How does a binder grip a surface that is part oily and part charged? This site, on an ArdC-like ssDNA-binding domain-containing protein from Aliarcobacter butzleri, mixes hydrophobic side chains on helices and strands with glutamates, lysines and an arginine. Our binder is a 118-residue nanobody, numbered sequentially rather than by an antibody scheme. All structures and outcomes here come from computation, not experiment.

Target: MANVVELYLEAVEETVKGISVKGVNKPINGESSREYKGLNSLILFNAIAQNKFDSNKFYSQASLNSEESAYEIKSGEKGIMLFSSKLVETGEVRTKKNSTETYRVQERKLSYYYVFNENQIQLRKGNVA

Starting nanobody: QVQLVEYGGGSVQAGGYLRLSCVASGSSSRPDIMGWYRQAPGKERELVASIYNDDSRRYADSVKGRFTISRDNAKNTVYLQMNSLKPEDTAVYYCAAFFFEDLDFPYWGQGTQVTVSS

Predicted starting complex, target first:
Amino acid sequence: MANVVELYLEAVEETVKGISVKGVNKPINGESSREYKGLNSLILFNAIAQNKFDSNKFYSQASLNSEESAYEIKSGEKGIMLFSSKLVETGEVRTKKNSTETYRVQERKLSYYYVFNENQIQLRKGNVA
Amino acid sequence: QVQLVEYGGGSVQAGGYLRLSCVASGSSSRPDIMGWYRQAPGKERELVASIYNDDSRRYADSVKGRFTISRDNAKNTVYLQMNSLKPEDTAVYYCAAFFFEDLDFPYWGQGTQVTVSS
Repeated sequence: MANVVELYLEAVEETVKGISVKGVNKPINGESSREYKGLNSLILFNAIAQNKFDSNKFYSQASLNSEESAYEIKSGEKGIMLFSSKLVETGEVRTKKNSTETYRVQERKLSYYYVFNENQIQLRKGNVA
Repeated sequence: QVQLVEYGGGSVQAGGYLRLSCVASGSSSRPDIMGWYRQAPGKERELVASIYNDDSRRYADSVKGRFTISRDNAKNTVYLQMNSLKPEDTAVYYCAAFFFEDLDFPYWGQGTQVTVSS
């Protein structure tokens, strides 16, 4: 299984091959209405075009798998991989150059997660919309 | 504003060598990944080599054993040593820098032409 950095670089290569955004609204998080940025936005533009989705709204797998969700993923649907990162401490402590002052070393960790288009989800049985 | 400038392209005979360099400027932090990509006319841009912040390195199968990526952190420079050059290595070579903090588009240089004659 490819590591997260390999998956990220593969996604970059797919976006540099060209993406059609003709007639497509900017992808948004369907819960927060926030627009996706950067590479994630391009990944979702490509997904809309390739799958011919008629919605620009996307929902995370984690949100959809929550017991509180009114919606579920339709059988056989594949998630779309997006990327996130966060700053984490390494545990190492260093001294600043020409100083007695110290700092905790941090590094940026890349991760991935899955989202689904509104067209890939449906109301859970027994739920009222 | 991050800027990447490539140097070292040119024309050589098959079997020859070139060394490319890419100087990064305008960033307060070091890129998480730096790499070299290439694009020949009528072909898709492809990864040639990349170097990670832990100094691990990756190469396209077509260049393994012939190309070496390296960097000098003090100069914010990444290098590509290209040995045993073949006509199929002819392409525009682009430097790329990736910052995981933004998860934005990679920063690209303007590219440098490498031409290998038979």

Each design mutates the parent, meaning the best design so far, and is compared with it.

We begin in CDR3, with F to V at position 100 and F to L at 105. F100 rests against the target's Y8, R108 and L110 and hydrogen-bonds through its backbone to S85; F105 covers target G38 and L42. Do these mutations hurt binding?

Prediction: Yes, binding suffers. No reliable pose emerges. Losing both rings may leave too little hydrophobic contact, but neither mutation can be blamed alone.

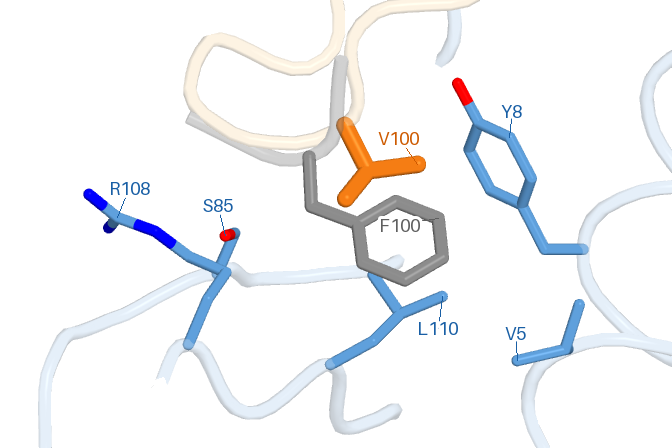
F to V at 100 near target Y8, S85, R108 and L110, with the old side chain gray, the new one orange and target residues blue. Each close-up shows one of several predicted models, with close polar atoms joined by dashes; some don't hold up in repeat predictions, and the text doesn't count them.

Does F to V at 100, paired with F to Y at 105, compromise recognition? The same rings and contacts are at stake.

Prediction: Yes, recognition is compromised, and the pose is again uncertain. Keeping a ring at 105 is no rescue, which casts suspicion on the shared valine.

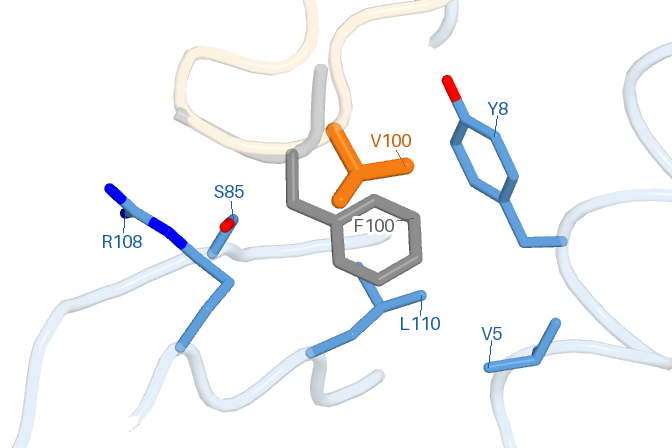
F to V at 100 beside target V5, Y8, S85, R108 and L110.

In CDR2, S50 grazes the target's L9, while P106 in CDR3 lies on target V12. Is there any benefit from S to G at 50 with P to D at 106?

Prediction: None; the pair is a liability and yields no dependable placement. Aspartate may suit the oily valine poorly, and both mutations could loosen the backbone.

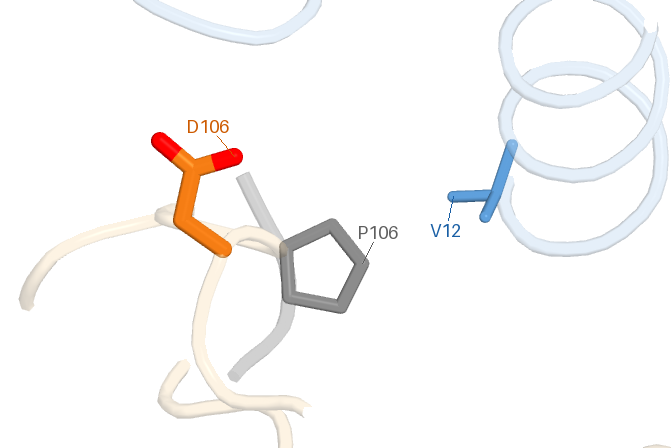
P to D at 106, overlaid on the parent's pose, beside target V12.

F98 in CDR3 presses on the target's helical Y8, L9 and V12; nearby D104 only brushes target Y8, G38 and L39. Does F to P at 98 with D to M at 104 affect binding?

Prediction: It seems to: binding weakens, with no trustworthy pose. Proline removes an aromatic ring and a backbone NH, which may disturb the loop.

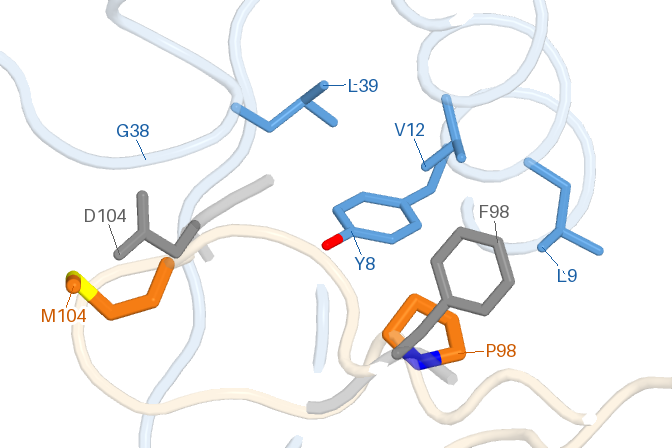
F to P at 98 and D to M at 104 with target Y8, L9, V12, G38 and L39.

Now combine F to P at 98, on that same helical patch, with Y to V at 52, where the CDR2 tyrosine leans on target V5. Does this favour or disfavour binding?

Prediction: It disfavours binding, and the arrangement is unresolved. Proline is the common suspect in this design and the previous one, though it is never tested alone.

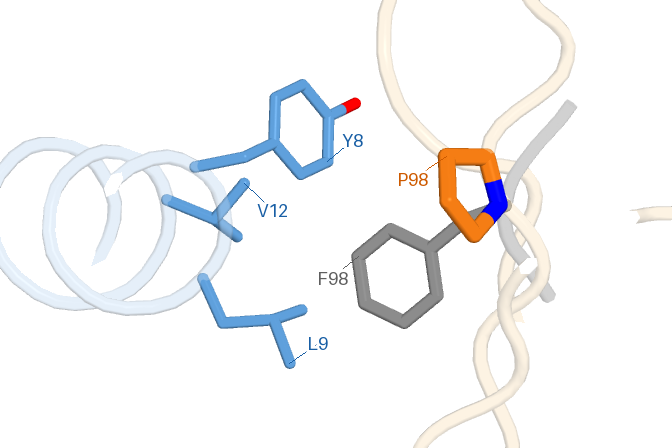
F to P at 98 beside target Y8, L9 and V12.

In CDR3, E101 contacts the target's R108, while L103 touches target F83 and S84 and makes a backbone-to-backbone hydrogen bond with L39. Before we order E to W at 101 with L to W at 103, would they hurt binding?

Prediction: Yes, binding suffers, and no convincing complex forms in the model. The bulky indoles may crowd the loop out of position.

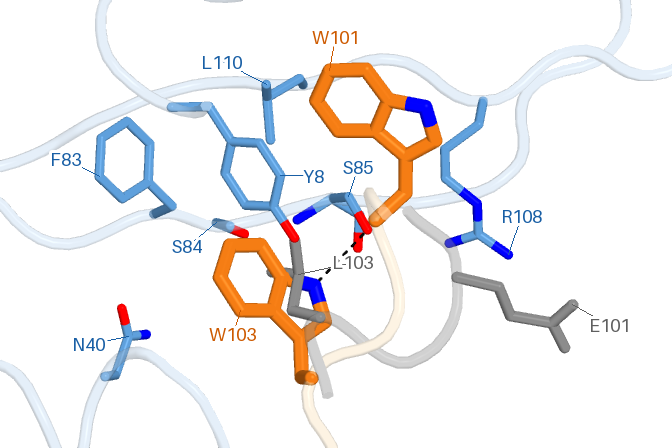
L to W at 103 and E to W at 101 near target Y8, F83, S84, S85, R108 and L110.

R58 in CDR2 forms a salt bridge with target E6, and D104 skims target Y8, G38 and L39. Does R to E at 58 with D to I at 104 compromise recognition?

Prediction: Yes, recognition is compromised, with the placement in doubt. Turning a salt bridge into facing negative charges is a plausible cause, though isoleucine may contribute.

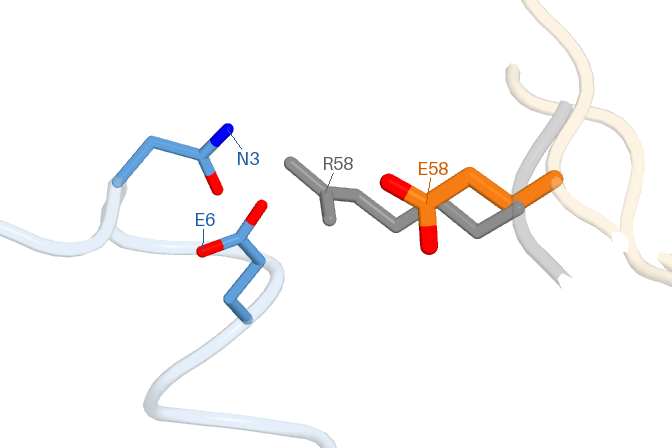
R to E at 58 beside target N3 and E6.

Is there any benefit from F to H at 98 alone, replacing the ring on the target's Y8, L9 and V12?

Prediction: Yes, a benefit, and this becomes the parent. H98 gives up L9 but still packs against Y8 and V12, and now hydrogen-bonds to Y8. Elsewhere, binder I33 reaches target Y8, binder R58 meets target V5, and the binder's L47 backbone bonds to target E13. A flat ring with a polar edge probably suits the tyrosine and helps seat the nanobody.

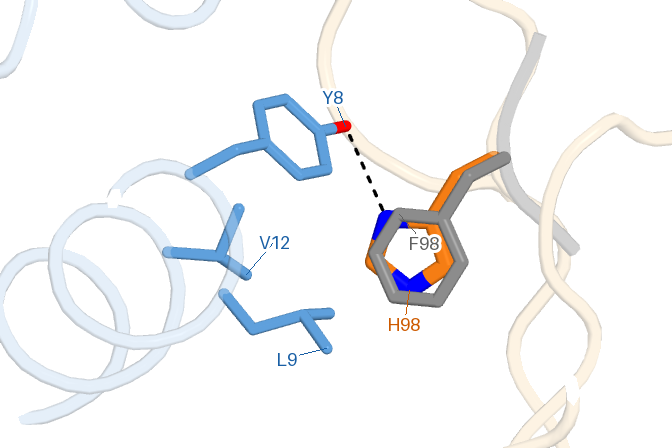
F to H at 98 beside target Y8, L9 and V12.

In this parent, E101 touches target R108, and L103 contacts target F83, S84 and L110 while bonding to the L39 backbone. Does E to R at 101 with L to I at 103 affect binding?

Prediction: It doesn't appear to, so the parent stays. R101 still lies against R108, suggesting that opposite charge is not essential there. I103 keeps the backbone bond and trades packing on L110 for L39.

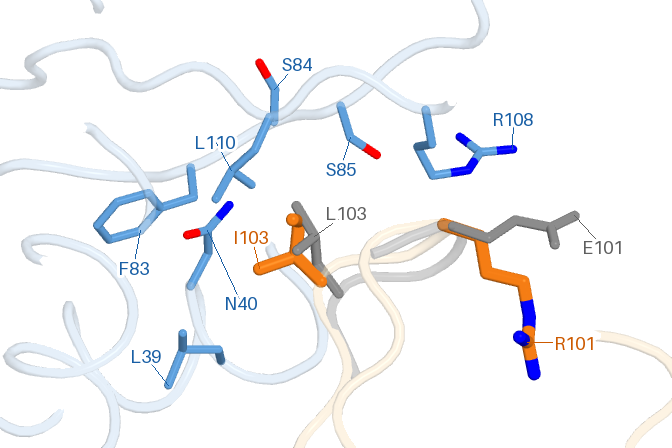
L to I at 103 and E to R at 101 near target L39, F83, S84, S85, R108 and L110.

Does H to A at 98 favour or disfavour binding? The histidine hydrogen-bonds to target Y8 and packs against Y8 and V12.

Prediction: It strongly disfavours binding. Alanine still touches Y8 but loses the hydrogen bond and V12. This position apparently needs a ring's reach, ideally with a polar atom.

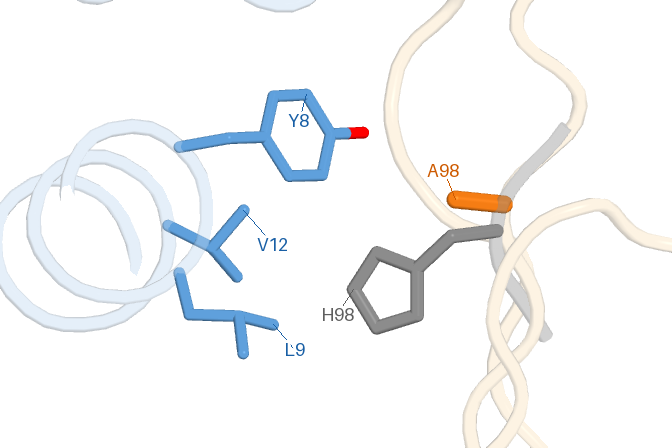
H to A at 98 beside target Y8, L9 and V12.

F100 still sits among the target's Y8, R108 and L110, its backbone bonded to S85. If we order F to N at 100, does binding suffer?

Prediction: Yes, severely, and no credible pose remains. This single mutation isolates the position: a small polar amide seems unable to replace the phenyl ring's broad hydrophobic face.

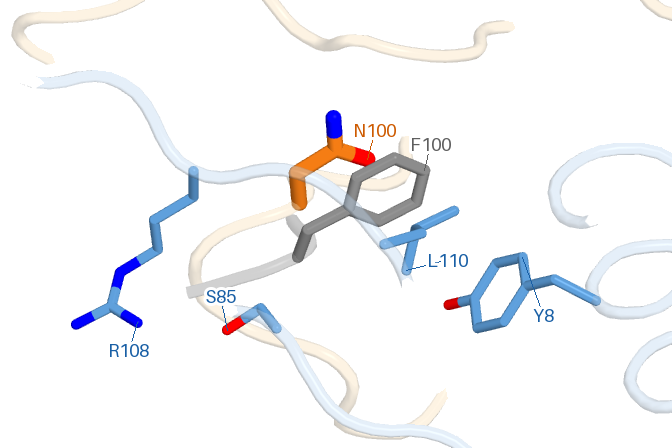
F to N at 100 beside target Y8, S85, R108 and L110.

Does L to Y at 103 compromise recognition? The leucine contacts target F83, S84 and L110 and bonds to the L39 backbone.

Prediction: Yes, recognition is compromised. Y103 keeps F83 and S84 but loses L110 and the backbone bond, and binder R58 leaves target V5. In this parent, the larger side chain probably displaces the loop.

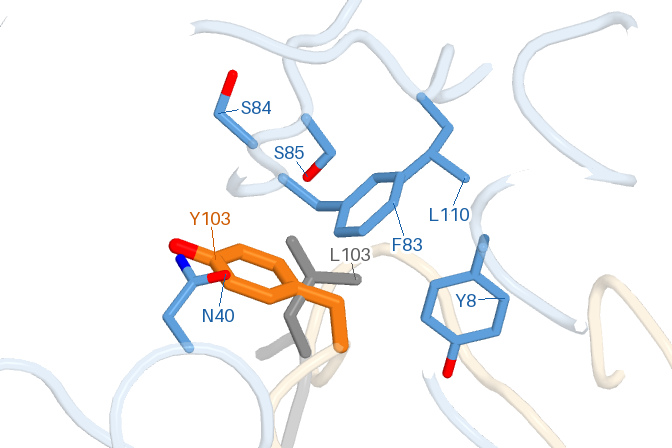
L to Y at 103 near target Y8, N40, F83, S84, S85 and L110.

I33 in CDR1 nestles against target Y8 and L9, and F100 against target Y8, R108 and L110. Is there any benefit from I to L at 33 with F to Y at 100?

Prediction: None; they are a large liability, leaving the pose undetermined. Both look conservative, but either the altered branching or the added hydroxyl could spoil a close fit.

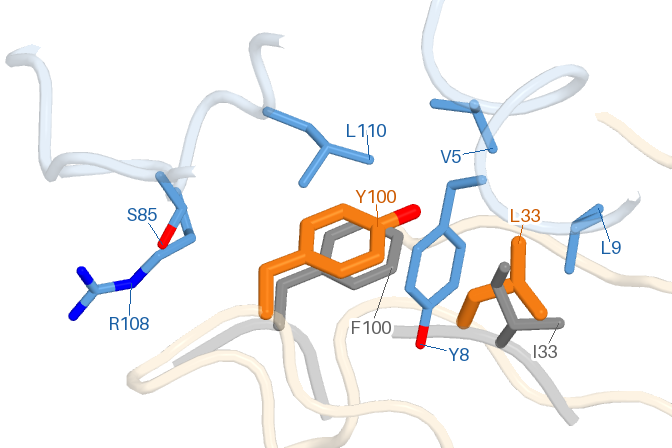
F to Y at 100 and I to L at 33 near target V5, Y8, L9, S85, R108 and L110.

E101 remains beside target R108, and F105 now spans target G38, L39 and L42. Does E to R at 101 with F to V at 105 affect binding?

Prediction: It seems to: binding improves, and both mutations enter the parent. R101 keeps R108, while V105 retains only L42. The contacts don't explain the gain. The arginine's earlier appearance in a neutral pair hints at the valine, without isolating it.

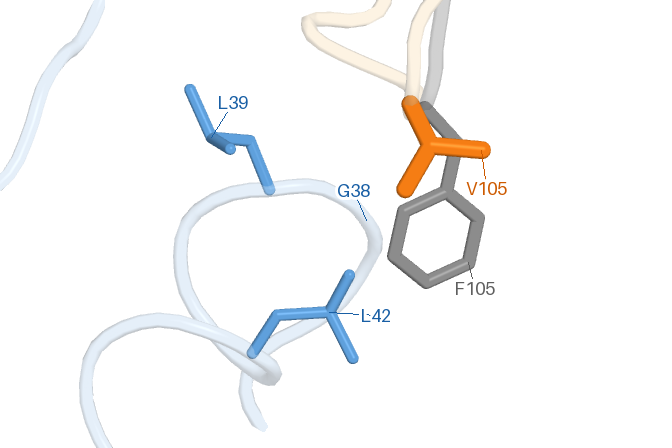
F to V at 105 beside target G38, L39 and L42.

Consider Y to T at 52 with D to L at 104. Y52 leans on target V5, and D104 hardly reaches target Y8, G38 and L39. Does the pair favour or disfavour binding?

Prediction: It favours binding, and both mutations carry forward. T52 only grazes V5, but L104 packs against target Y8, L39, F83 and L110 and hydrogen-bonds to Y8 through its backbone. Its neighbours shift: L103 leaves target F83 and S84 for G38, and V105 exchanges target L42 for L39. Binder E46 also comes near the like-charged target E13. Filling a hydrophobic hollow with leucine is the likeliest reason for the gain, though the mutations are not separated.

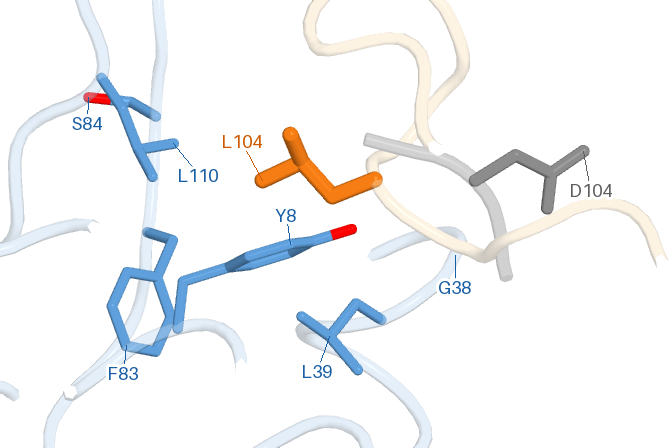
D to L at 104 among target Y8, G38, L39, F83, S84 and L110.

R58 now hydrogen-bonds to target N3 and rests on E6; L103 touches target K37 and G38 and bonds to the L39 backbone. Before we order R to K at 58 with L to F at 103, would they hurt binding?

Prediction: No, they are essentially neutral, and the parent stays. K58 loses N3 and scarcely reaches E6, while F103 keeps K37 and the backbone bond. Binder E46 no longer sits close to target E13, perhaps offsetting the losses.

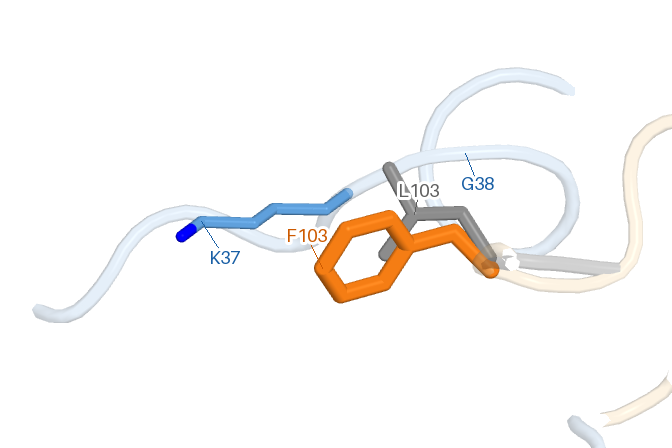
L to F at 103 beside target K37 and G38.

The best design overall therefore carries T52, H98, R101, L104 and V105. It is predicted to bind far better than the start, with moderate confidence in the modelled interface.

Final nanobody: QVQLVEYGGGSVQAGGYLRLSCVASGSSSRPDIMGWYRQAPGKERELVASITNDDSRRYADSVKGRFTISRDNAKNTVYLQMNSLKPEDTAVYYCAAHFFRDLLVPYWGQGTQVTVSS

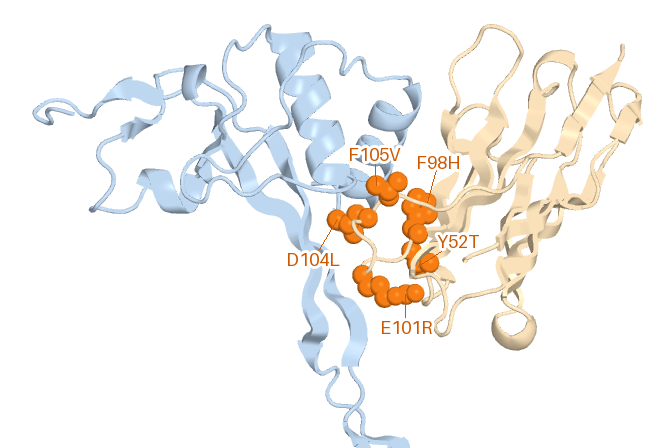
The final complex, with the target pale blue, the binder pale orange and the mutated side chains as orange spheres.

So what does this target want? The predictions favour a CDR3 gathered around the target's Y8: histidine at 98 for packing and a hydrogen bond, phenylalanine at 100 against target R108 and L110, and probably leucine at 104 toward target L39 and F83. Position 103 seems to need a hydrophobic side chain that preserves the backbone bond to target L39. Arginine is acceptable at 101, and the smaller threonine and valine at 52 and 105. Binder I33 and P106 support the grip on the helix, with a positive residue at 58 near target E6.

The predictions argue against alanine at 98, asparagine at 100 and, in the parent tested, tyrosine at 103. On the weaker evidence of paired mutations, they also discourage proline at 98, valine or tyrosine at 100, tryptophans at 101 and 103, and acidic residues at 58 or 106.